# Substitutions in an antibody Fv against SUFU

The target is Suppressor of fused protein (SUFU): MSTPESATVAFPHNWTADLLKTLPMIAPARQFTYPRQIAGEEDTLARGALLLMVRPPAGGSFLATCALGFTDPSVPSGLFPCPNPDELCAVAGGYAYIIDTLQPERSTHIPLKPVVEVLPVPSHHLLVFTGFHTIYAWGANGQAWHTQRLSWEGIRITGIEGDALHGTGWNMLTDQDVPFTVDLRNGQHQGGGFS

The starting Fv, with heavy (HC) and light (LC) chains each numbered sequentially: VH: QVQLVQSGAEVKKPGASVKVSCKASGYTSDSYYIHWVRQAPGQGLEWMGYIDVTNDETKYNEKFRGKATMTSDTSASTAYMELSSLRSDDTAVYYCARSGVPTNPRYYWGQGTTVTVSS VL: DIVMTQSPSTLSASVGDRVTITCKASQDIDDSLAWYQQKPGKAPKLLISDANTLISGVPSRFSGSGSGTEFTLTISSLQPDDFATYFCQQLLQSPFTFGQGTKLEIK

The predicted pose of the binder on its target:
């Protein structure tokens, strides 16, 4: 559904943003890194970064430098609007950062490494993230829910019916993709590939 | 139970080529990656690259680009690795290993194929 | 390329000992690290994923820890079956490099 150059608008948003291939020739006045660089700690930007020029409705444009997680092309990167119209989700090699575009020093790192799919669910006002093991949902006011483990490795979403999110998780012991359902209202599941 | 069964040991002269096979047996998933890993005698493990068995896309460790060619035959559930222009320092055990995506650990491994290059 | 350096290269220990093997990455790999056990003439066997997640069927005496650039594999009470070579592998960036291995020998 989403591509790096364009995104299907699933939630209204008050900002605009462009992915940059290279740093701007002139250093922007406002710059933020994700995660924040702390002297004396490991340099996460050594892995590379996803670069964004973000234009919030107020406060002026800023450069967001989002540290890459995985560099393999099988792991996604991209931009997504959030249920909160002032928040931006940047996915950099499967590392997902929720950025408050009005206060860009405020961010949340989605606790999935990697995020392998981002699914807007407007009917429930959720941005849903799938990882290798679990599913995580972000709402207008922050984390909505996080499932228990659904898979040994790998999750595929197969559809949504009403309040039920359907998918499969891999069972390592049988080498089978086992169906699960997740209740979009609270993240409780039935089935799946983990034990 | 999934098995990866590799072709038998090979003895080759310098300059020849060899094609090692890796057949999935007892297999239920149709989407996975096959990695090739080299282990020279008395040495550690060396990742050579992977092939996506669904579309034949490959990624090579640059050290082995031009030396190794990875292919697959999905109808036979078999991946192949061909080594060209063999030299004595290509003598090693070559393993295939499976993952669901390239960044997953290698859950299943073949038994290894010994390739010996001697004049 | 991310270089993975294991220490020690060889470790002598007795049954019942607590054993620690370390793996250092040349750059930050977060927690994208696996540990494997290899016995002579056999393929590697996966023990731990994501630095600290024990694979089903692996004895609970095995544990992993670490993030960033330094990682450890610990065997809390060494058993005869544990004498083998151990490898770490980083899984963040291709080429997906292995450590050089640590051979665990009977003292």
């Amino acid at each position: 559904m989403s591509t790096p150059e364009s995104a299907t608008v699933a939630f209204p948003h008050n900002w605009t943003a462009d992915l940059l291939k290279t740093l701007p020739m002139i250093a922007p006045a406002r710059q933020f890194t994700y995660p924040r660089q702390i002297a004396g700690e490991e340099d996460t930007l050594a892995r590379g970064a996803l670069l964004l020029m973000v234009r919030p409705p107020a406060g002026g444009s800023f450069l967001a430098t989002c540290a890459l997680g995985f560099t393999d092309p099988s792991v996604p990167s991209g931009l997504f609007p959030c249920p909160n119209p002032d928040e931006l989700c940047a996915v950099a090699g499967g590392y997902a950062y929720i950025i408050d575009t009005l206060q860009p020093e405020r961010s949340t790192h989605i606790p999935l490494k990697p995020v392998v799919e981002v699914l807007p669910v407007p009917s429930h006002h959720l941005l849903v993230f799938t990882g290798f093991h679990t599913i995580y949902a972000w709402g207008a006011n922050g984390q909505a829910w996080h499932t228990q483990r659904l898979s040994w490795e790998g999750i595929r979403i197969t559809g949504i019916e009403g309040d039920a999110l359907h998918g499969t998780g891999w069972n390592m012991l049988t080498d089978q993709d086992v169906p699960f359902t997740v209740d979009l209202r609270n993240g409780q599941h039935q089935g799946g590939g983990f034990s | 139970q999934v098995q990866l069964v590799q072709s038998g040991a090979e003895v080759k002269k310098p300059g020849a080529s060899v094609k090692v096979s890796c057949k999935a047996s007892g297999y239920t998933s149709d989407s996975y990656y096959i990695h090739w890993v080299r282990q020279a005698p008395g040495q550690g493990l060396e990742w050579m690259g992977y092939i996506d068995v669904t579309n034949d896309e490959t990624k090579y460790n640059e050290k082995f680009r031009g030396k190794a060619t990875m292919t697959s035959d999905t109808s036979a559930s078999t991946a192949y690795m061909e080594l060209s222009s063999l030299r004595s320092d290509d003598t090693a055990v070559y393993y295939c290993a499976r993952s669901g995506v390239p960044t997953n650990p290698r859950y299943y491994w073949g038994q290894g194929t010994t390739v010996t290059v001697s004049s | 390329d991310i270089v993975m350096t294991q220490s020690p290269s060889t470790l002598s220990a007795s049954v019942g000992d607590r054993v620690t093997i370390t793996c250092k990455a040349s750059q930050d790999i977060d927690d994208s690290l696996a540990w494997y056990q290899q016995k002579p003439g056999k393929a590697p066997k996966l023990l731990i994923s994501d630095a600290n997640t024990l694979i089903s069927g692996v004895p609970s005496r095995f544990s992993g820890s670490g993030s960033g650039t330094e990682f450890t594999l610990t065997i809390s009470s060494l058993q005869p079956d544990d004498f083998a070579t151990y490898f770490c592998q980083q899984l963040l960036q291709s080429p997906f490099t292995f450590g050089q291995g640590t051979k665990l020998e009977i003292k």

The structures and binding effects described here, however plausible, are computed predictions rather than measurements.

## Step 1: HC Pro102 to Ile, LC Ile55 to Val

What follows from replacing a proline in CDR-H3 and shortening a CDR-L2 side chain?

Prediction: The pair underperforms in silico, so the starting design remains the current lead. HC Pro102 rests against SUFU Ser74, whereas Ile meets SUFU Asp72. LC Val55 keeps the contact with SUFU Met172, but LC Leu92 loses its backbone hydrogen bond to SUFU Thr71. Proline may help shape the loop, though new backbone bonds to SUFU Glu153 complicate the picture.

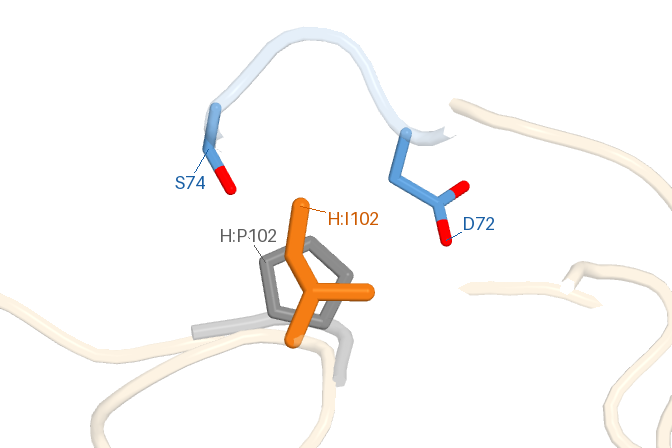
HC Pro102 to Ile, with the old side chain gray, the new one orange, and SUFU Asp72 and Ser74 blue. Each close-up shows one of several predicted models, with close polar atoms joined by dashes; the discussion ignores those that don't recur across predictions.

## Step 2: HC Asn104 to Gln, LC Asp28 to Arg

How does a longer CDR-H3 amide fare alongside a charge reversal in CDR-L1?

Prediction: Computed affinity is about the same, and neither substitution is kept. HC Gln104 still touches SUFU Phe132 and Glu153 but drops the hydrogen bond to the latter. LC position 28 trades its salt bridge with SUFU Arg47 for backbone hydrogen bonds to SUFU Glu42 and Arg47, which may compensate.

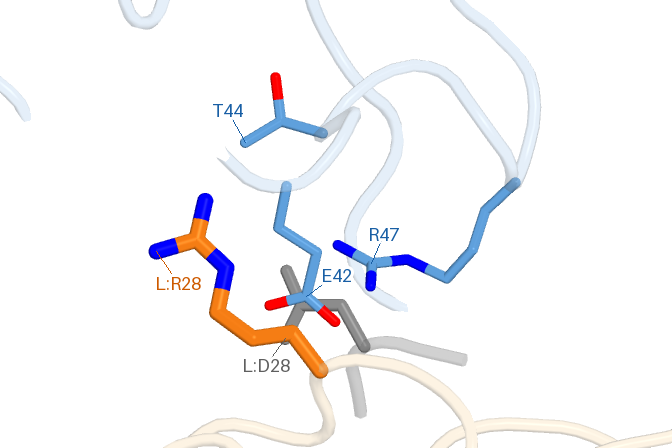
LC Asp28 to Arg, near SUFU Glu42, Thr44 and Arg47.

## Step 3: HC Ser29 to Thr, HC Thr103 to Pro

What happens when CDR-H1 gains a methyl group and CDR-H3 a proline?

Prediction: The calculation strongly disfavors this variant, and it is dropped. In the current lead, HC Ser29 grazes SUFU Asp175 and Asp177, while HC Thr103 lies against SUFU Phe70. The variant cannot be placed reliably. Proline could distort CDR-H3, but either substitution may be responsible.

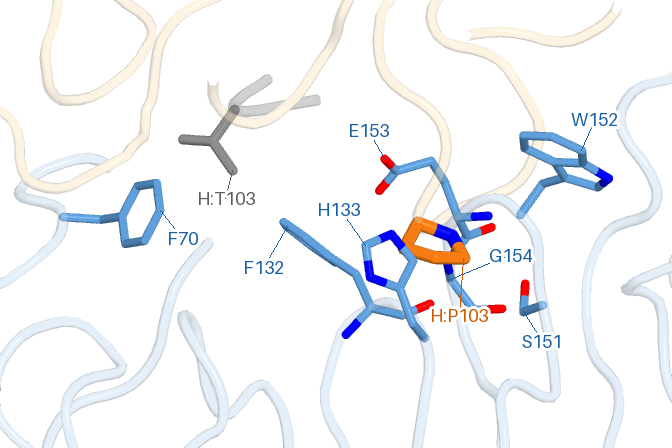
HC Thr103 to Pro, overlaid on the earlier pose near SUFU Phe70, Phe132 and Glu153.

## Step 4: LC Asp28 to Tyr, LC Ser56 to Phe

How does the complex respond to aromatic rings in CDR-L1 and CDR-L2?

Prediction: The modelled interaction holds steady, and the current lead stays. LC Tyr28 gives up the salt bridge to SUFU Arg47 for a backbone hydrogen bond and leans on SUFU Glu41. LC Phe56 keeps SUFU Trp152 and reaches Leu173. Losses elsewhere, including the bond from LC Thr69 to SUFU Glu42, may offset the added packing.

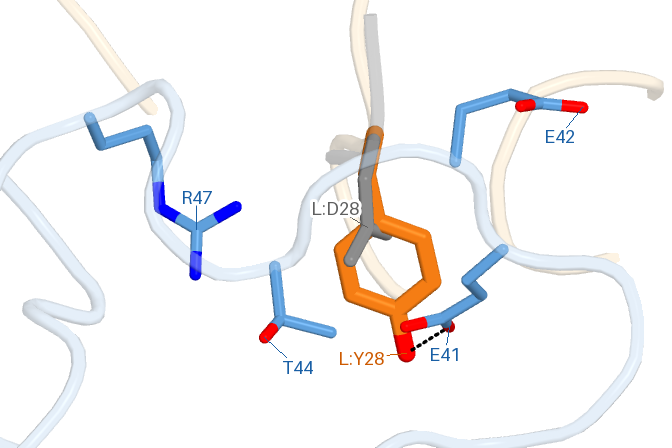
LC Asp28 to Tyr, beside SUFU Glu41, Glu42 and Arg47.

## Step 5: HC Ser29 to Asn, LC Leu92 to Tyr

What is the effect of larger side chains in CDR-H1 and CDR-L3?

Prediction: Together they are predicted to destabilize the complex greatly, and both are discarded. LC Leu92 fits against SUFU Arg47, Gly69 and Phe70, while HC Ser29 only brushes the target. No dependable pose emerges for the variant, so crowding by either new residue is only a possibility.

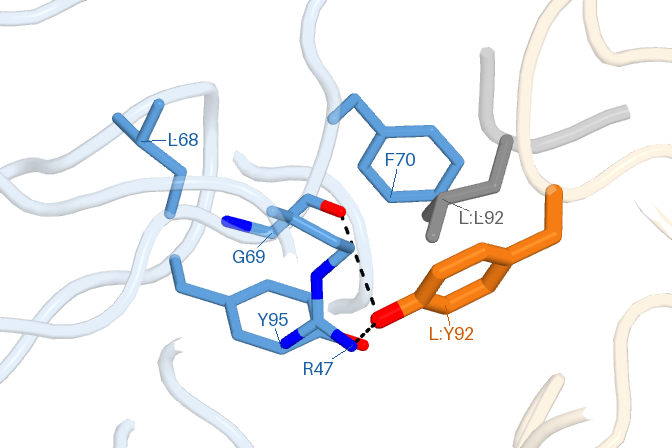
LC Leu92 to Tyr, among SUFU Arg47, Gly69, Phe70 and Tyr95.

## Step 6: HC Tyr107 to Glu, LC Asp50 to Ile

Suppose CDR-H3 gains an acid while CDR-L2 loses one. What results?

Prediction: Expected affinity is far lower, so the current lead stands. HC Tyr107 hydrogen bonds to SUFU Glu153 and nestles against Trp170 and Met172. Glutamate would remove the ring and bring negative charge toward that acid, plausibly outweighing any relief from removing LC Asp50, which also lies near it. The variant's own pose is uncertain.

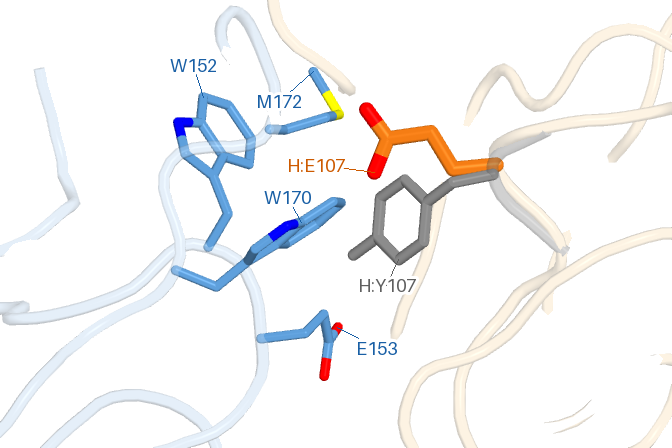
HC Tyr107 to Glu, superimposed on the earlier pose near SUFU Glu153, Trp170 and Met172.

## Step 7: LC Leu91 to Tyr, LC Leu92 to Val

What if one CDR-L3 leucine grows and its neighbor shrinks?

Prediction: The variant performs about equally in silico and is not adopted. LC position 91 only skims SUFU Phe70 with either side chain. LC Val92 loses SUFU Gly69 but retains Arg47, Phe70 and the backbone bond to Thr71, so it seems to do most of leucine's work.

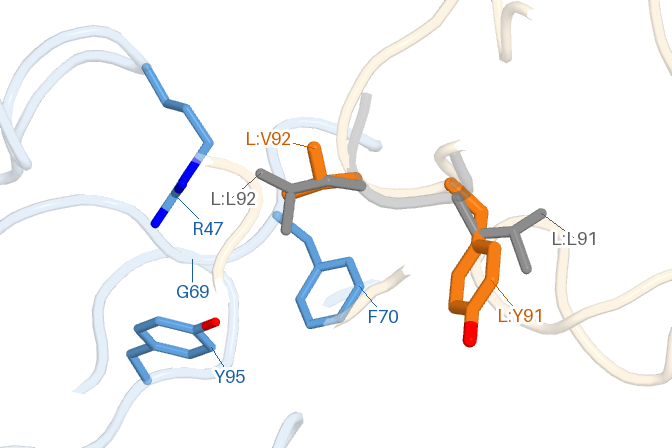
LC Leu91 to Tyr and Leu92 to Val, with SUFU Arg47, Gly69 and Phe70.

## Step 8: HC Tyr50 to Asp, HC Arg98 to Tyr

How does the design fare with an acid added to CDR-H2 and a base removed from CDR-H3?

Prediction: It underperforms badly in silico and is set aside. HC Tyr50 hydrogen bonds to SUFU Asp72, and HC Arg98 forms a salt bridge with SUFU Asp175. The variant has no trustworthy pose, but both target acids would lose their partners, and HC Asp50 could repel the first.

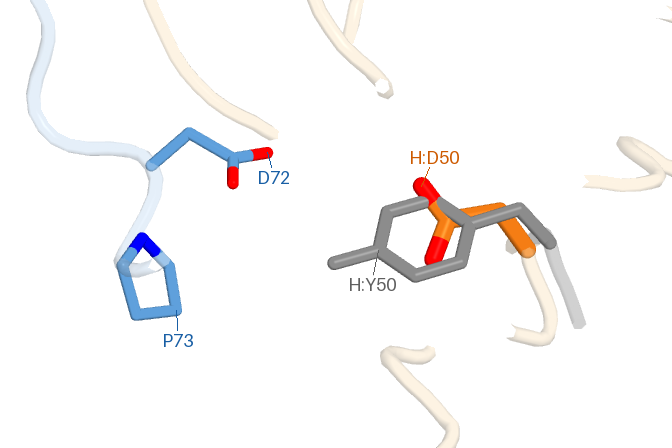
HC Tyr50 to Asp, next to SUFU Asp72 and Pro73.

## Step 9: HC Thr103 to Leu, LC Gln93 to Asn

What comes of a more hydrophobic CDR-H3 residue and a shorter CDR-L3 amide?

Prediction: The modelled interaction gets stronger, and this variant becomes the current lead. Where threonine met only SUFU Phe70, HC Leu103 also reaches Asp72 and Phe132. LC Asn93 adds hydrogen bonds to the backbone and side chain of SUFU Thr71, which glutamine simply touched. Leucine probably suits the aromatic patch, though either substitution could supply the gain. Some contacts lapse, including that of LC Phe96 with SUFU Asp72.

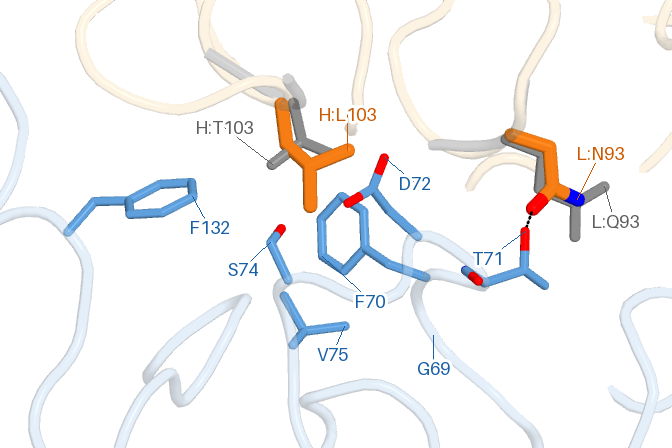
HC Thr103 to Leu and LC Gln93 to Asn, with SUFU Phe70, Thr71, Asp72 and Phe132.

## Step 10: HC Thr28 to Lys, LC Leu92 to Lys

What do lysines in CDR-H1 and CDR-L3 do?

Prediction: The pair is strongly favored by the calculation, and both are carried forward. HC Thr28 bonded to the backbone of SUFU Asp175; lysine bonds to that residue through its own backbone and lies along it and Gln176. LC Lys92 keeps leucine's contact with SUFU Phe70, adds Gly69 and hydrogen bonds to Tyr95, despite the like charge of SUFU Arg47 nearby. Elsewhere, LC Asp50 gains a salt bridge to SUFU Arg149 as LC Asp28 loses its own to Arg47. A long chain with a polar tip can both pack and bond, which may explain the result, but neither lysine is tested alone.

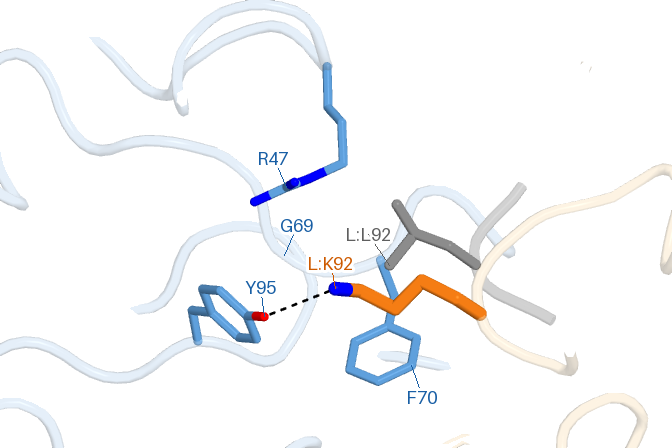
LC Leu92 to Lys, among SUFU Arg47, Gly69, Phe70 and Tyr95.

## Step 11: HC Gly100 to Lys, HC Arg106 to Tyr

What happens when a positive charge moves within CDR-H3?

Prediction: This variant outperforms the current lead in silico and replaces it. HC Gly100 had no lasting target contact, whereas lysine stretches along SUFU Glu153 and Trp170 and forms a salt bridge with Asp177. HC position 106 makes no persistent contact before or after. Charge pairing with this acidic patch is the likelier explanation, although an indirect effect of tyrosine remains possible.

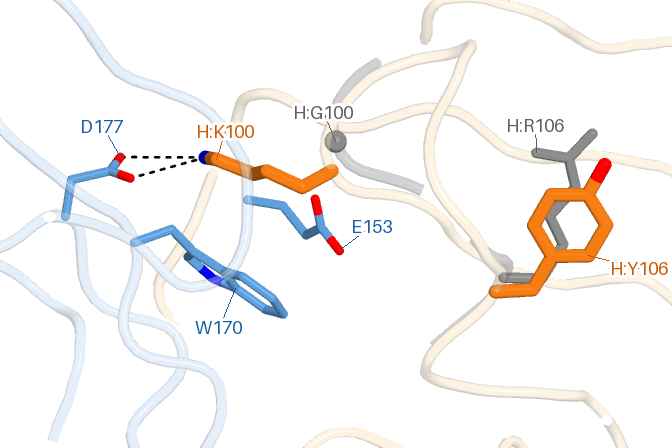
HC Gly100 to Lys and Arg106 to Tyr, with SUFU Glu153, Trp170 and Asp177.

## Step 12: HC Asn104 to Lys, LC Ser56 to Ile

How does another CDR-H3 lysine fare with a hydrophobic residue in CDR-L2?

Prediction: Computed affinity hardly moves, and neither is retained. HC Lys104 stays against SUFU Phe132 and Glu153, losing asparagine's hydrogen bond without forming a salt bridge. LC Ile56 adds SUFU Leu173, while HC Tyr108 loses SUFU Trp170. Merely placing a base near an acid is apparently not enough.

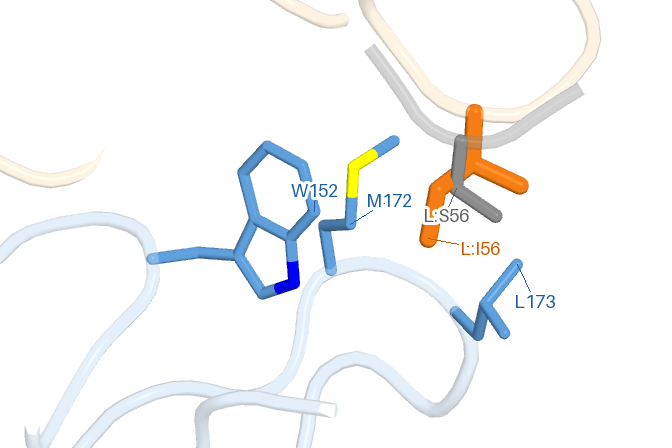
LC Ser56 to Ile, beside SUFU Trp152, Met172 and Leu173.

## Step 13: LC Asp28 to Asn, LC Ile55 to Leu

What follows from neutralizing a CDR-L1 acid and moving a side-chain branch in CDR-L2?

Prediction: The calculation shows no clear preference, leaving the current lead in place. LC Asn28 keeps SUFU Ile38 and adds hydrogen bonds with Ala39 and Glu41. LC Leu55 meets SUFU Met172 as isoleucine did. Lost packing elsewhere, on SUFU Phe132 and Trp152, may cancel the new bonds.

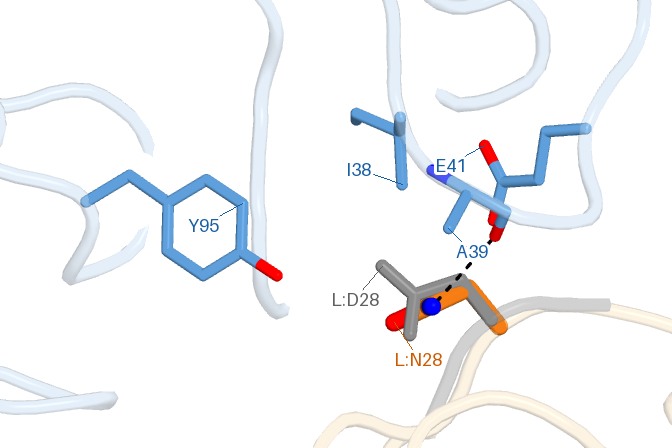
LC Asp28 to Asn, near SUFU Ile38, Ala39 and Glu41.

## Step 14: HC Leu103 to Asp, LC Asp30 to Gly

What if an aspartate enters CDR-H3 and another leaves CDR-L1?

Prediction: The modelled interaction gets much weaker, and the variant is dropped. HC Asp103 still touches SUFU Phe70 but loses Phe132 and sits near the like charge of Asp72. LC Gly30 forfeits the salt bridge to SUFU Lys113 and the hydrogen bond to Tyr95. Both changes look costly, and their shares cannot be separated.

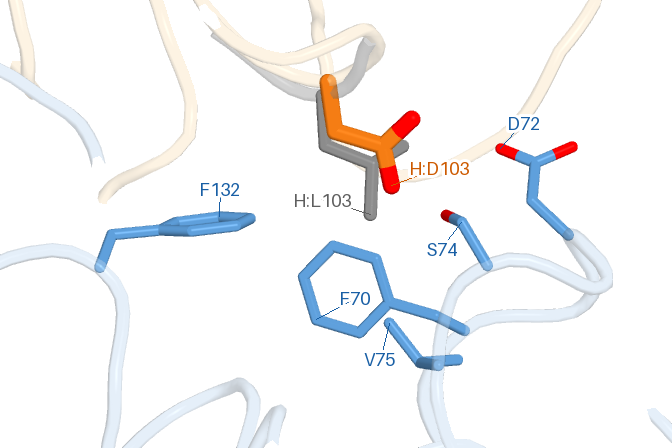
HC Leu103 to Asp, with SUFU Phe70, Asp72 and Phe132.

## Step 15: HC Ser29 to Gly, HC Tyr107 to Leu

How do smaller residues in CDR-H1 and CDR-H3 affect the complex?

Prediction: They are predicted to destabilize it, so neither is kept. In the current lead, HC Ser29 hydrogen bonds through its backbone to SUFU Asp175; glycine scarcely reaches that residue. HC Leu107 keeps SUFU Met172 but loses Trp170 and Glu153, suggesting that hydrophobicity alone cannot replace tyrosine's ring and hydroxyl.

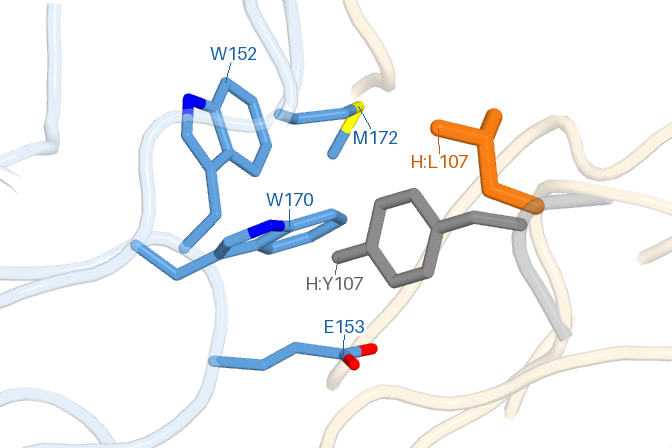
HC Tyr107 to Leu, near SUFU Glu153, Trp170 and Met172.

## Step 16: HC Lys28 to Thr, HC Asn104 to Gly

What results from restoring the CDR-H1 threonine and removing a CDR-H3 side chain?

Prediction: Expected affinity is essentially unchanged, and the current lead stays. HC Thr28 loses lysine's bond and packing, only brushing SUFU Asp175. HC Gly104 gives up SUFU Phe132 and the bond to Glu153, which HC Val101 now touches. The contacts do not explain why these losses cost so little. The result hints, without proof, that LC Lys92 mattered more in step 10.

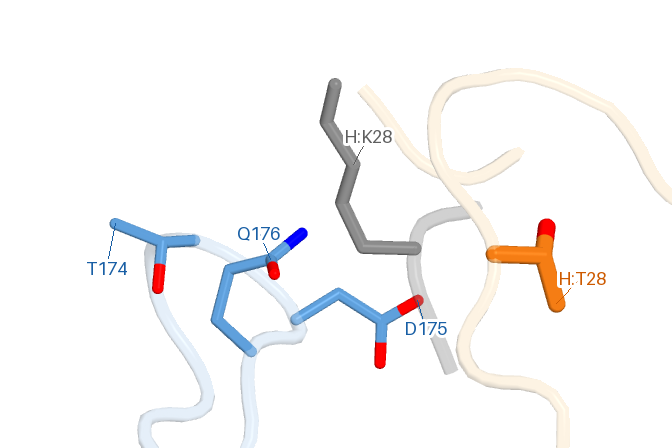
HC Lys28 to Thr, beside SUFU Thr174, Asp175 and Gln176.

## What SUFU wants from a binder

The best design overall comes from step 11, and its predicted affinity is far higher than that of the start. It carries HC Thr28 to Lys, Gly100 to Lys, Thr103 to Leu and Arg106 to Tyr, plus LC Leu92 to Lys and Gln93 to Asn.

Its sequence: VH: QVQLVQSGAEVKKPGASVKVSCKASGYKSDSYYIHWVRQAPGQGLEWMGYIDVTNDETKYNEKFRGKATMTSDTSASTAYMELSSLRSDDTAVYYCARSKVPLNPYYYWGQGTTVTVSS VL: DIVMTQSPSTLSASVGDRVTITCKASQDIDDSLAWYQQKPGKAPKLLISDANTLISGVPSRFSGSGSGTEFTLTISSLQPDDFATYFCQQLKNSPFTFGQGTKLEIK

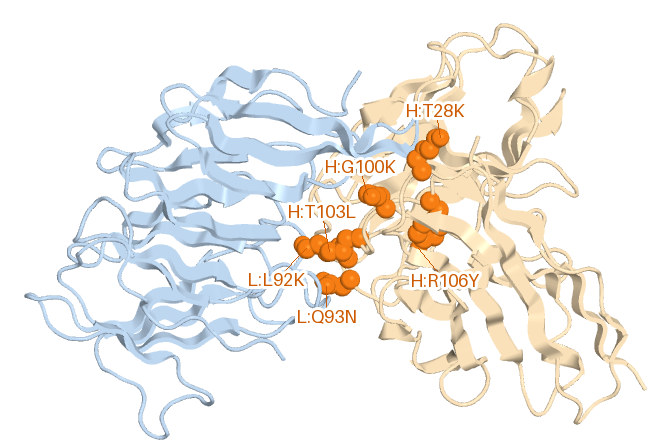
The final complex, with SUFU pale blue, the Fv pale orange and side chains that differ from the start as orange spheres.

The predictions favor bases and hydrogen bond donors facing SUFU's acids: HC Arg98 at Asp175, HC Lys100 at Asp177, HC Tyr50 at Asp72 and HC Tyr107 at Glu153, where the ring also covers SUFU Trp170 and Met172. They favor a hydrophobic HC Leu103 against SUFU Phe70 and Phe132. On the light chain, they favor an acidic LC Asp30 at SUFU Lys113, a long LC Lys92 reaching SUFU Tyr95, and the short amide of LC Asn93 at SUFU Thr71.

LC positions 28 and 56 and HC position 104 tolerate varied side chains without predicted gain. Disfavored variants put acids at HC 50, 103 or 107, remove HC Arg98, HC Tyr107 or LC Asp30, replace HC Ser29 or Pro102, or introduce proline at HC 103 or tyrosine at LC 92. Because the substitutions come in pairs, each preference for a single position remains an inference.